The target is a TerB-C domain-containing protein from Oscillatoriales, and the binder under review is a 75-residue helical minibinder. Each structure here is a computed model, and each effect on binding is likewise a computed judgment, drawn from how a structure predictor rated the interface, not a measurement. Whether any of these proteins really binds is unknown.

Target sequence: MNDSANKFLLSMLLAIKELDSPLNAEENENLYIAGQQLSLDPTAWETDIEPTLMEIINNNPSLNTVFQNINSKLEKIDEIPQNLIPNTEEITALIPTEENQPLERPIPDIDMSDFQSNEITNAAIQIISSPEPSETVKKISKFDKLLNLISQKYSDNK

Starting binder sequence: SKLSKRERRKIDKAIARDLLREMIKKLKELKKKGLKEKDVKKYKKEFMKVAKKKLSPKNYDLMEKQFDSIVKGLQ

Predicted complex (target, then binder):
Amino acid sequence: MNDSANKFLLSMLLAIKELDSPLNAEENENLYIAGQQLSLDPTAWETDIEPTLMEIINNNPSLNTVFQNINSKLEKIDEIPQNLIPNTEEITALIPTEENQPLERPIPDIDMSDFQSNEITNAAIQIISSPEPSETVKKISKFDKLLNLISQKYSDNK
Amino acid sequence: SKLSKRERRKIDKAIARDLLREMIKKLKELKKKGLKEKDVKKYKKEFMKVAKKKLSPKNYDLMEKQFDSIVKGLQ
């Protein structure tokens, strides 16, 4: 995943967190679909994953407004602080445990060589594949810190 | 001529990606027509027959679970 795609994914997660209302059923289903596509093959970003996410954004004016504002701020940051990205265990603790969640499992033979370099991707997969992405993302305190960081830097610029 | 294990996984993953895309497109079309149980069952049988020919056993099983989950989400 390139840097722009990671910023897109993070902008989407932060926008969902900032949105006052939860996403509707169709939006949650399209997020789940994007999560499955992302888990299956991240190299399909331009062909499959980004278009799926953009459809959600384009059909939700409130989300689109928040997304564009956050994304513009994130694009001005050279490097996203990785200590403000939640790890797998932090996210798992916030998702209700289900006894039969095989469709939310990562593919068992995921290439481990890229696992640590894609923490934003892994966080995105877990959150958007969860039963309630809005509830999950709102519980992530690291994202509150990240939002504060980008707001402080943006307030100093035009 | 000789494909490594990593190369075979990459090809299998690409095929699964393409099949998932077609599955999603078709299920959304069926949703527009009311997502009738008989139409979904007929399509699932046809789709999984193709998936069995093209995918590894692991990705075949995953694809079936994804099918059922997406159908439930579209209801």

The site posed a mixed chemical problem. The target's helices offered a greasy strip, with Tyr32, Ile33 and Leu40 set among the polar Gln36 and Gln37. Around it lay many acids: Glu29, Asp41, Asp48, Asp109, Asp111 and Asp114. Alongside ran a loop rich in proline, from Pro102 to Pro108, with Leu103, Arg105 and Ile107 in it. A binder had to satisfy the charges without giving up the greasy contact.

The starting design met this surface with two helices. On helix 1, Arg6, Arg9, Arg17 and Arg21 formed salt bridges with target acids, while Ala16, Leu20 and Ile24 covered the strip. Helix 3 added Gln66, Ser69 and Ile70. This was the first working design.

## Design 1: Lys65 to Arg

Lys65 sat on the binder's helix 3, near the proline-rich loop, with no lasting contact to the target. The substitution kept the positive charge and changed the shape of the group carrying it. The design ranked lower, and the working design stayed unchanged. Arg65 could not be placed with confidence, and the contacts do not explain the drop.

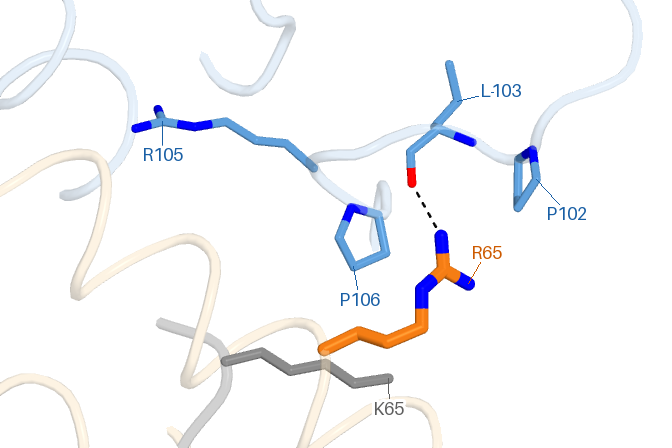
Lys65 to Arg, with the old side chain in gray, the new one in orange and target residues Pro102, Leu103, Arg105 and Pro106 in blue. In every panel, a dashed line is a polar contact in that particular model; the description keeps to bonds found in a majority of the models.

## Design 2: Leu74 to Arg

Leu74, near the end of helix 3, made only light contact with the target's Glu29. Arginine brought a positive charge close to that acid. The design ranked far lower and was set aside. No reliable placement emerged for Arg74. The loss of a greasy side chain may have mattered more than the added charge.

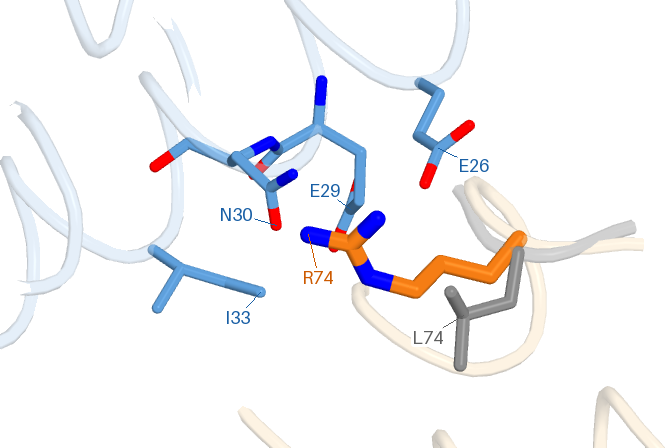
Leu74 to Arg, laid onto the earlier design's pose, near target residues Glu26, Glu29, Asn30 and Ile33.

## Design 3: Leu74 to Asn

The same leucine, with the same slight touch on Glu29, was next exchanged for a smaller, polar and uncharged residue. Again the ranking fell far below that of the working design, which was kept. Asn74 had no dependable position in the model. Since arginine and asparagine are both polar, the result fits a need for a nonpolar residue here, though so light a contact hardly accounts for the size of the drop.

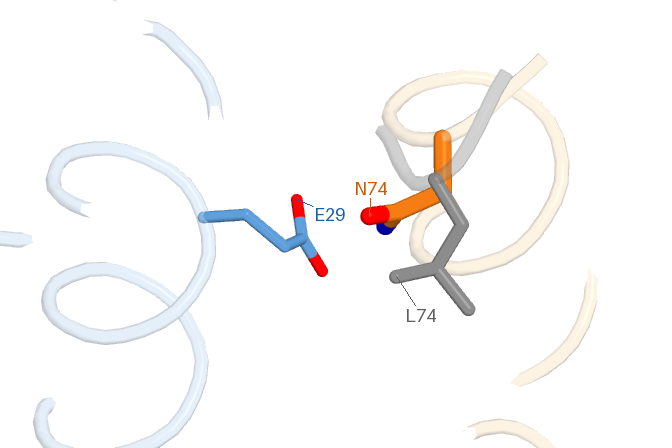
Leu74 to Asn, laid onto the earlier design's pose, beside the target's Glu29.

## Design 4: Ile70 to Asn

Ile70, one helical turn before Leu74, rested against the target's Ile33, a greasy pairing. Asparagine replaced it with a polar side chain. The design ranked far lower, so Ile70 remained. The model gave no trustworthy interface for Asn70, probably because a polar group is a poor partner for Ile33.

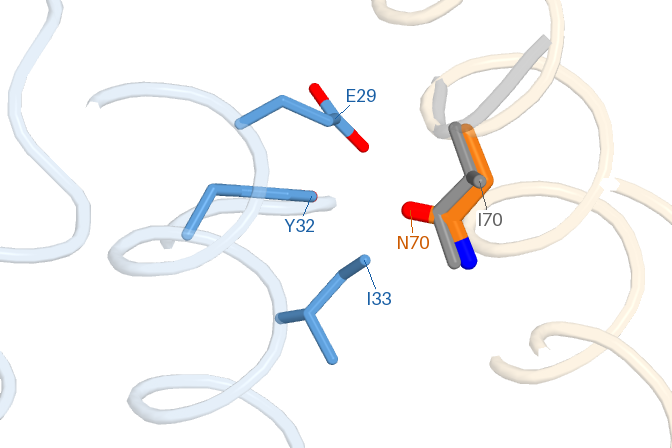
Ile70 to Asn, laid onto the earlier design's pose, with target residues Glu29, Tyr32 and Ile33.

## Design 5: Lys13 to Tyr

On helix 1, Lys13 lay against the target's Asp41. Tyrosine offered a broad aromatic ring in place of a flexible, charged chain. This design also ranked far lower, and Lys13 was retained. Tyr13 was not confidently placed. Losing a positive charge in such an acidic neighborhood is the likely reason.

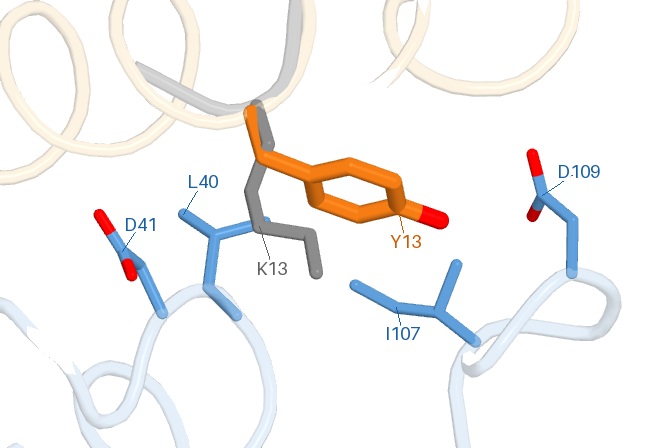
Lys13 to Tyr, laid onto the earlier design's pose, with target residues Leu40, Asp41, Ile107 and Asp109.

## Design 6: Arg17 to Leu

Arg17 did two jobs: it formed a salt bridge with the target's Asp41 and lay against both Asp41 and Ala44. Leucine could still offer greasy contact, but no charge. The design ranked far lower and was not carried forward. No firm pose was found for Leu17, which suggests that the charge pairing was the harder part to replace.

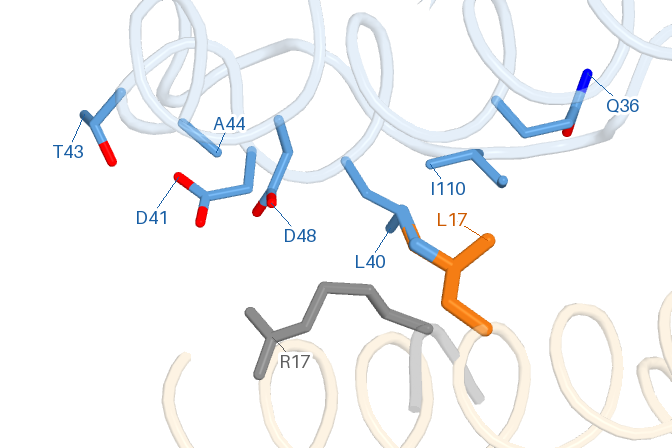
Arg17 to Leu, with target residues Gln36, Leu40, Asp41, Thr43, Ala44, Asp48 and Ile110.

## Design 7: Leu20 to Lys

Leu20 occupied the middle of helix 1's contact surface, touching the target's Gln36, Gln37 and Leu40. Lysine put a charge at the end of a longer chain there. The ranking dropped far below the working design, which kept its leucine. Lys20 had no convincing placement; a charged group probably suits the contact with Leu40 poorly.

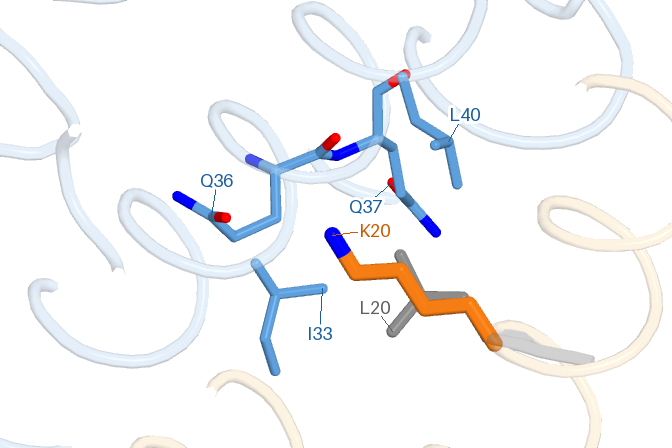
Leu20 to Lys, laid onto the earlier design's pose, with target residues Ile33, Gln36, Gln37 and Leu40.

## Design 8: Arg9 to Met

Arg9, near the start of helix 1, formed a salt bridge with the target's Asp109. Methionine is also long and flexible, but uncharged. The design ranked far lower, leaving Arg9 in place. Met9 could not be positioned with confidence, and the missing salt bridge is the plainest likely cause.

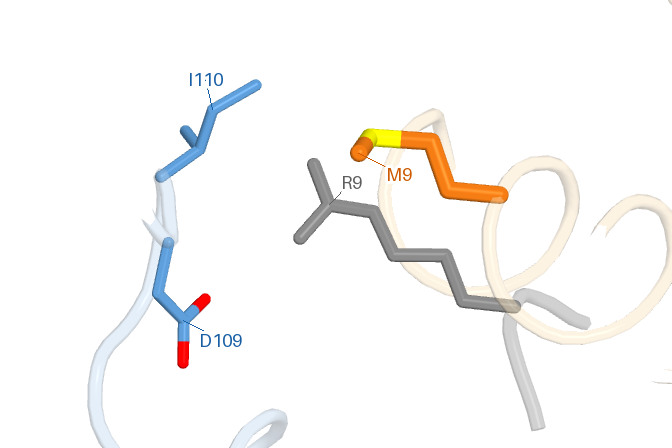
Arg9 to Met, with target residues Asp109 and Ile110.

## Design 9: Leu20 to Thr

Here Leu20, with its contacts to Gln36, Gln37 and Leu40, gave way to a shorter, partly polar residue. The design ranked lower, and the leucine stayed. Thr20 kept only Leu40, and the whole binder shifted. Arg21 now paired with Asp41, Lys31 met Glu29, and Gln66 reached Leu40. In exchange, Ala16 lost Leu40, Arg17 lost Ala44 and Ile24 lost Ile33. Threonine was probably too small to hold the original greasy contact.

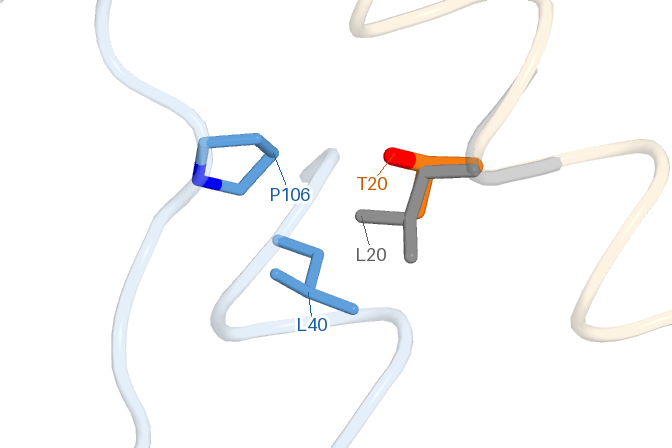
Leu20 to Thr, with the old binder laid onto the new pose, near target residues Leu40 and Pro106.

## Design 10: Arg17 to Tyr

Arg17, still bridging to Asp41 and touching Ala44, was now replaced by an aromatic residue with a polar hydroxyl. The result ranked far lower, and Arg17 was kept. Tyr17 found no dependable pose. As with leucine, the positive charge was gone, and a ring apparently did not make up for it.

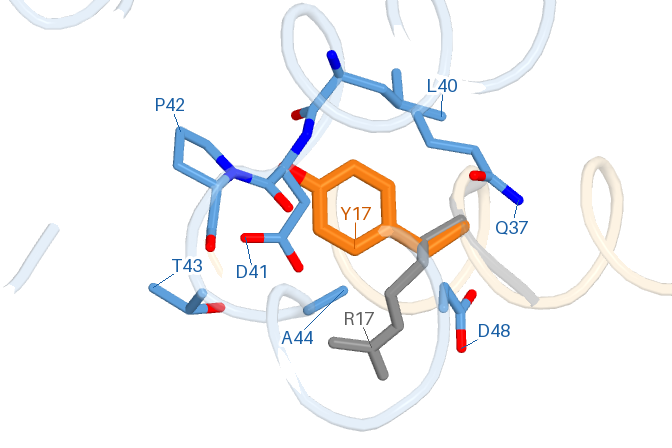
Arg17 to Tyr, laid onto the earlier design's pose, with target residues Gln37, Leu40, Asp41, Pro42, Thr43, Ala44 and Asp48.

## Design 11: Gln66 to Lys

Gln66, on helix 3, made a hydrogen bond to the target's Gln36. Lysine exchanged its amide for a longer, positively charged side chain. The design ranked higher, and Lys66 entered the working design. It hydrogen-bonded to the side chains of Gln36 and Ser39 and to the backbone of Gln36, and also lay against Leu40. The extra length probably let one residue serve several partners.

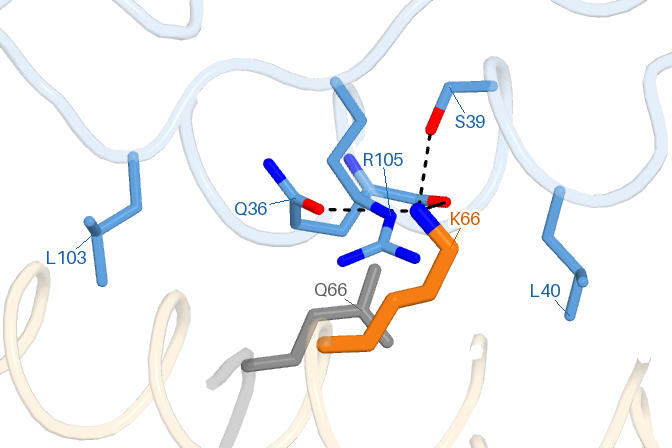
Gln66 to Lys, with target residues Gln36, Ser39, Leu40, Leu103 and Arg105.

## Design 12: Leu20 to Lys, with Lys66 present

With Lys66 in place, Leu20 touched the target's Gln37 and Leu40. The earlier lysine substitution was repeated in this new setting. It ranked far lower once more, and Leu20 stayed. Lys20 again lacked a confident placement, consistent with a charge being unwelcome in this greasy contact.

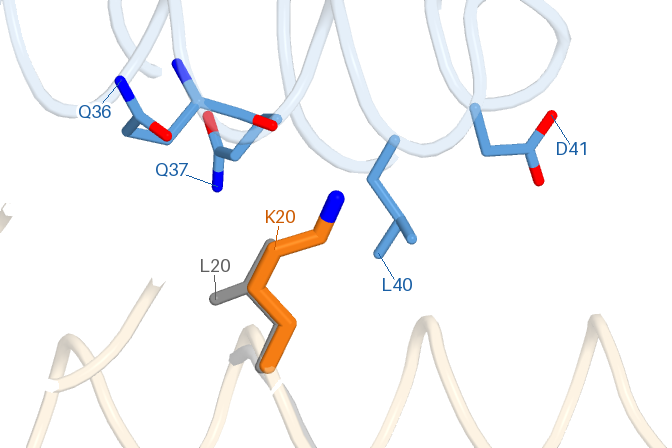
Leu20 to Lys in the updated design, laid onto the earlier pose, with target residues Gln36, Gln37, Leu40 and Asp41.

## Design 13: Lys65 to Tyr

Lys65 still had no lasting contact with the target. Tyrosine gave up its charge for an aromatic ring. This design ranked higher, and Tyr65 was carried forward. The ring lay against Leu103, Arg105, Ile107 and Pro108. Elsewhere, Lys13 gained a salt bridge with Asp114, the binder's Asp68 gained one with the target's Arg105, and the backbone of Glu64 hydrogen-bonded to Arg105. A large aromatic surface probably suits this loop of proline and greasy residues.

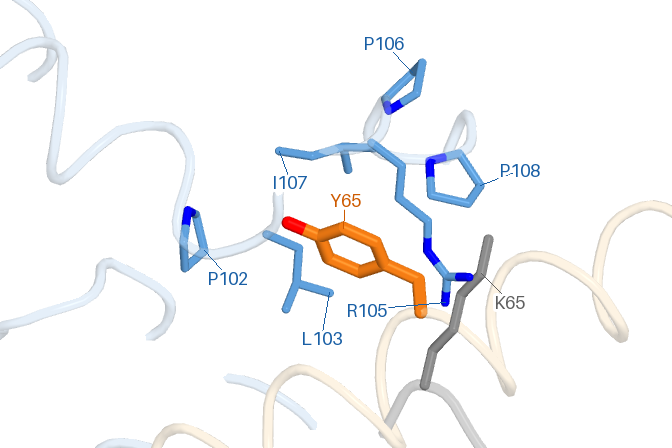
Lys65 to Tyr, with target residues Pro102, Leu103, Arg105, Pro106, Ile107 and Pro108.

## Design 14: Gly73 to Val

Gly73, late in helix 3, only grazed the target's Glu29. Valine added a small, branched, greasy side chain. The design ranked higher, and Val73 joined Lys66 and Tyr65 in the working design. It touched Glu29 and Tyr32, and Ile70 also gained contact with Tyr32. The likely benefit was nonpolar surface where glycine had no side chain to offer.

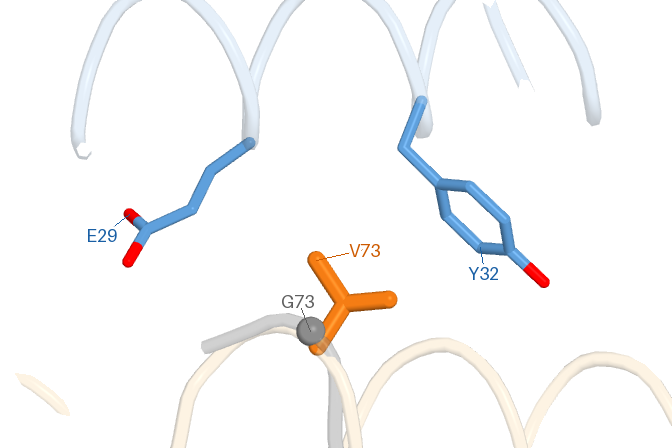
Gly73 to Val, with target residues Glu29 and Tyr32.

## Design 15: Tyr65 to Arg

Tyr65 now covered Leu103, Arg105, Ile107 and Pro108. Arginine replaced the ring with a long, charged chain. The two designs ranked about level, and Tyr65 was kept. Arg65 formed a salt bridge with the target's Glu104, while Ser69 hydrogen-bonded to that residue's backbone and also touched it. Val73 reached Leu103. Against this, Lys66 lost its bond to the backbone of Gln36, and Asp68 lost both Leu103 and its salt bridge with Arg105. The gains and losses may simply have offset each other.

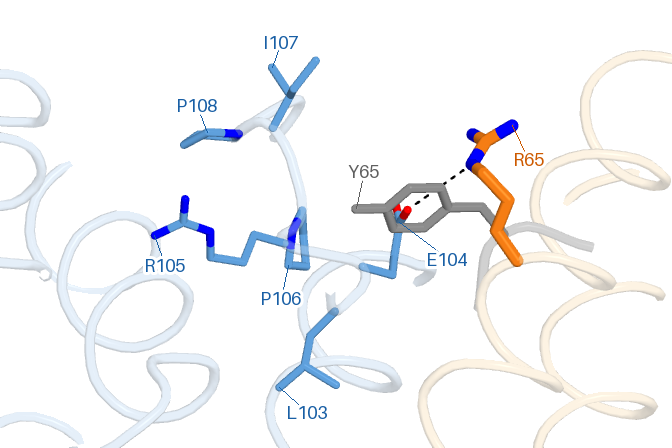
Tyr65 to Arg, with target residues Leu103, Glu104, Arg105, Pro106, Ile107 and Pro108.

## Design 16: Tyr65 to Phe

Against the same four loop residues, phenylalanine kept tyrosine's ring and dropped its hydroxyl. Little separated the two in rank, and Tyr65 again stayed. Phe65 touched Glu104 and Arg105. Asp68 lost Leu103 and its salt bridge with Arg105, and Ser69 lost its hydrogen bond to Tyr32. The retained aromatic ring may explain why the ranking held despite those losses.

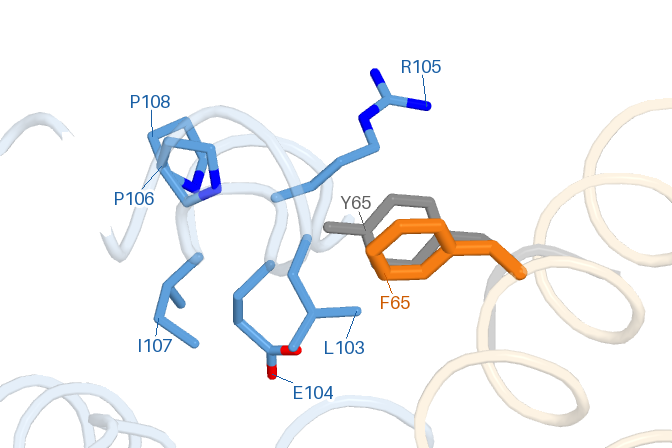
Tyr65 to Phe, with target residues Leu103, Glu104, Arg105, Pro106, Ile107 and Pro108.

## Design 17: Arg17 to Glu

Arg17 still paired with Asp41 and lay against Ala44. Glutamate reversed its charge. The design ranked lower, and Arg17 held its place. Glu17 still touched Asp41 and Ala44, and Ile70 gained Ile33, but the new negative charge sat close to both Asp41 and Asp48. Repulsion between like charges is the likely cost.

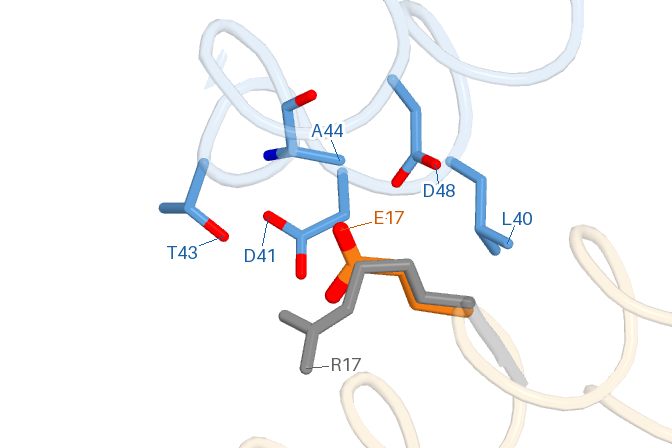
Arg17 to Glu, with target residues Leu40, Asp41, Thr43, Ala44 and Asp48.

## Where the working design ended

The best design overall was the starting binder with Tyr65, Lys66 and Val73. It ranked far higher than the start, and its modelled interface was confident.

Final binder sequence: SKLSKRERRKIDKAIARDLLREMIKKLKELKKKGLKEKDVKKYKKEFMKVAKKKLSPKNYDLMEYKFDSIVKVLQ

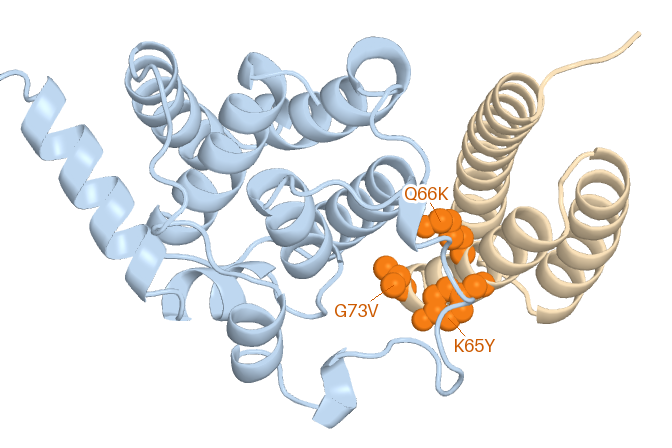
The whole final complex, with the target in pale blue, the binder in pale orange and the side chains that differ from the start as orange spheres.

## What this target wants from a binder

The predictions favor a helix 1 that is positive at its edges and greasy at its center. Position 17 called for arginine facing Asp41: leucine, tyrosine and glutamate all ranked lower. Arg9 and Lys13 also appear to need their positive charge, though only one replacement was tried at each. Leu20 should stay a sizable nonpolar residue, since threonine ranked lower and lysine far lower in both settings.

On helix 3, the predictions favor isoleucine at 70 and leucine at 74 over the polar residues tried, valine over glycine at 73, and lysine over glutamine at 66, where it can reach Gln36, Ser39 and Leu40.

Position 65 is less settled. Tyrosine outranked lysine against the proline-rich loop, yet phenylalanine and arginine later drew level with it. Arginine had ranked below lysine in the starting design, so its value seems to depend on the surrounding residues.

What to avoid is polar or charged side chains against Ile33 and Leu40 at positions 70 and 20, and negative charge near Asp41 and Asp48. Lys66 shows that a long charged chain can still succeed at the strip's edge, where it has polar partners.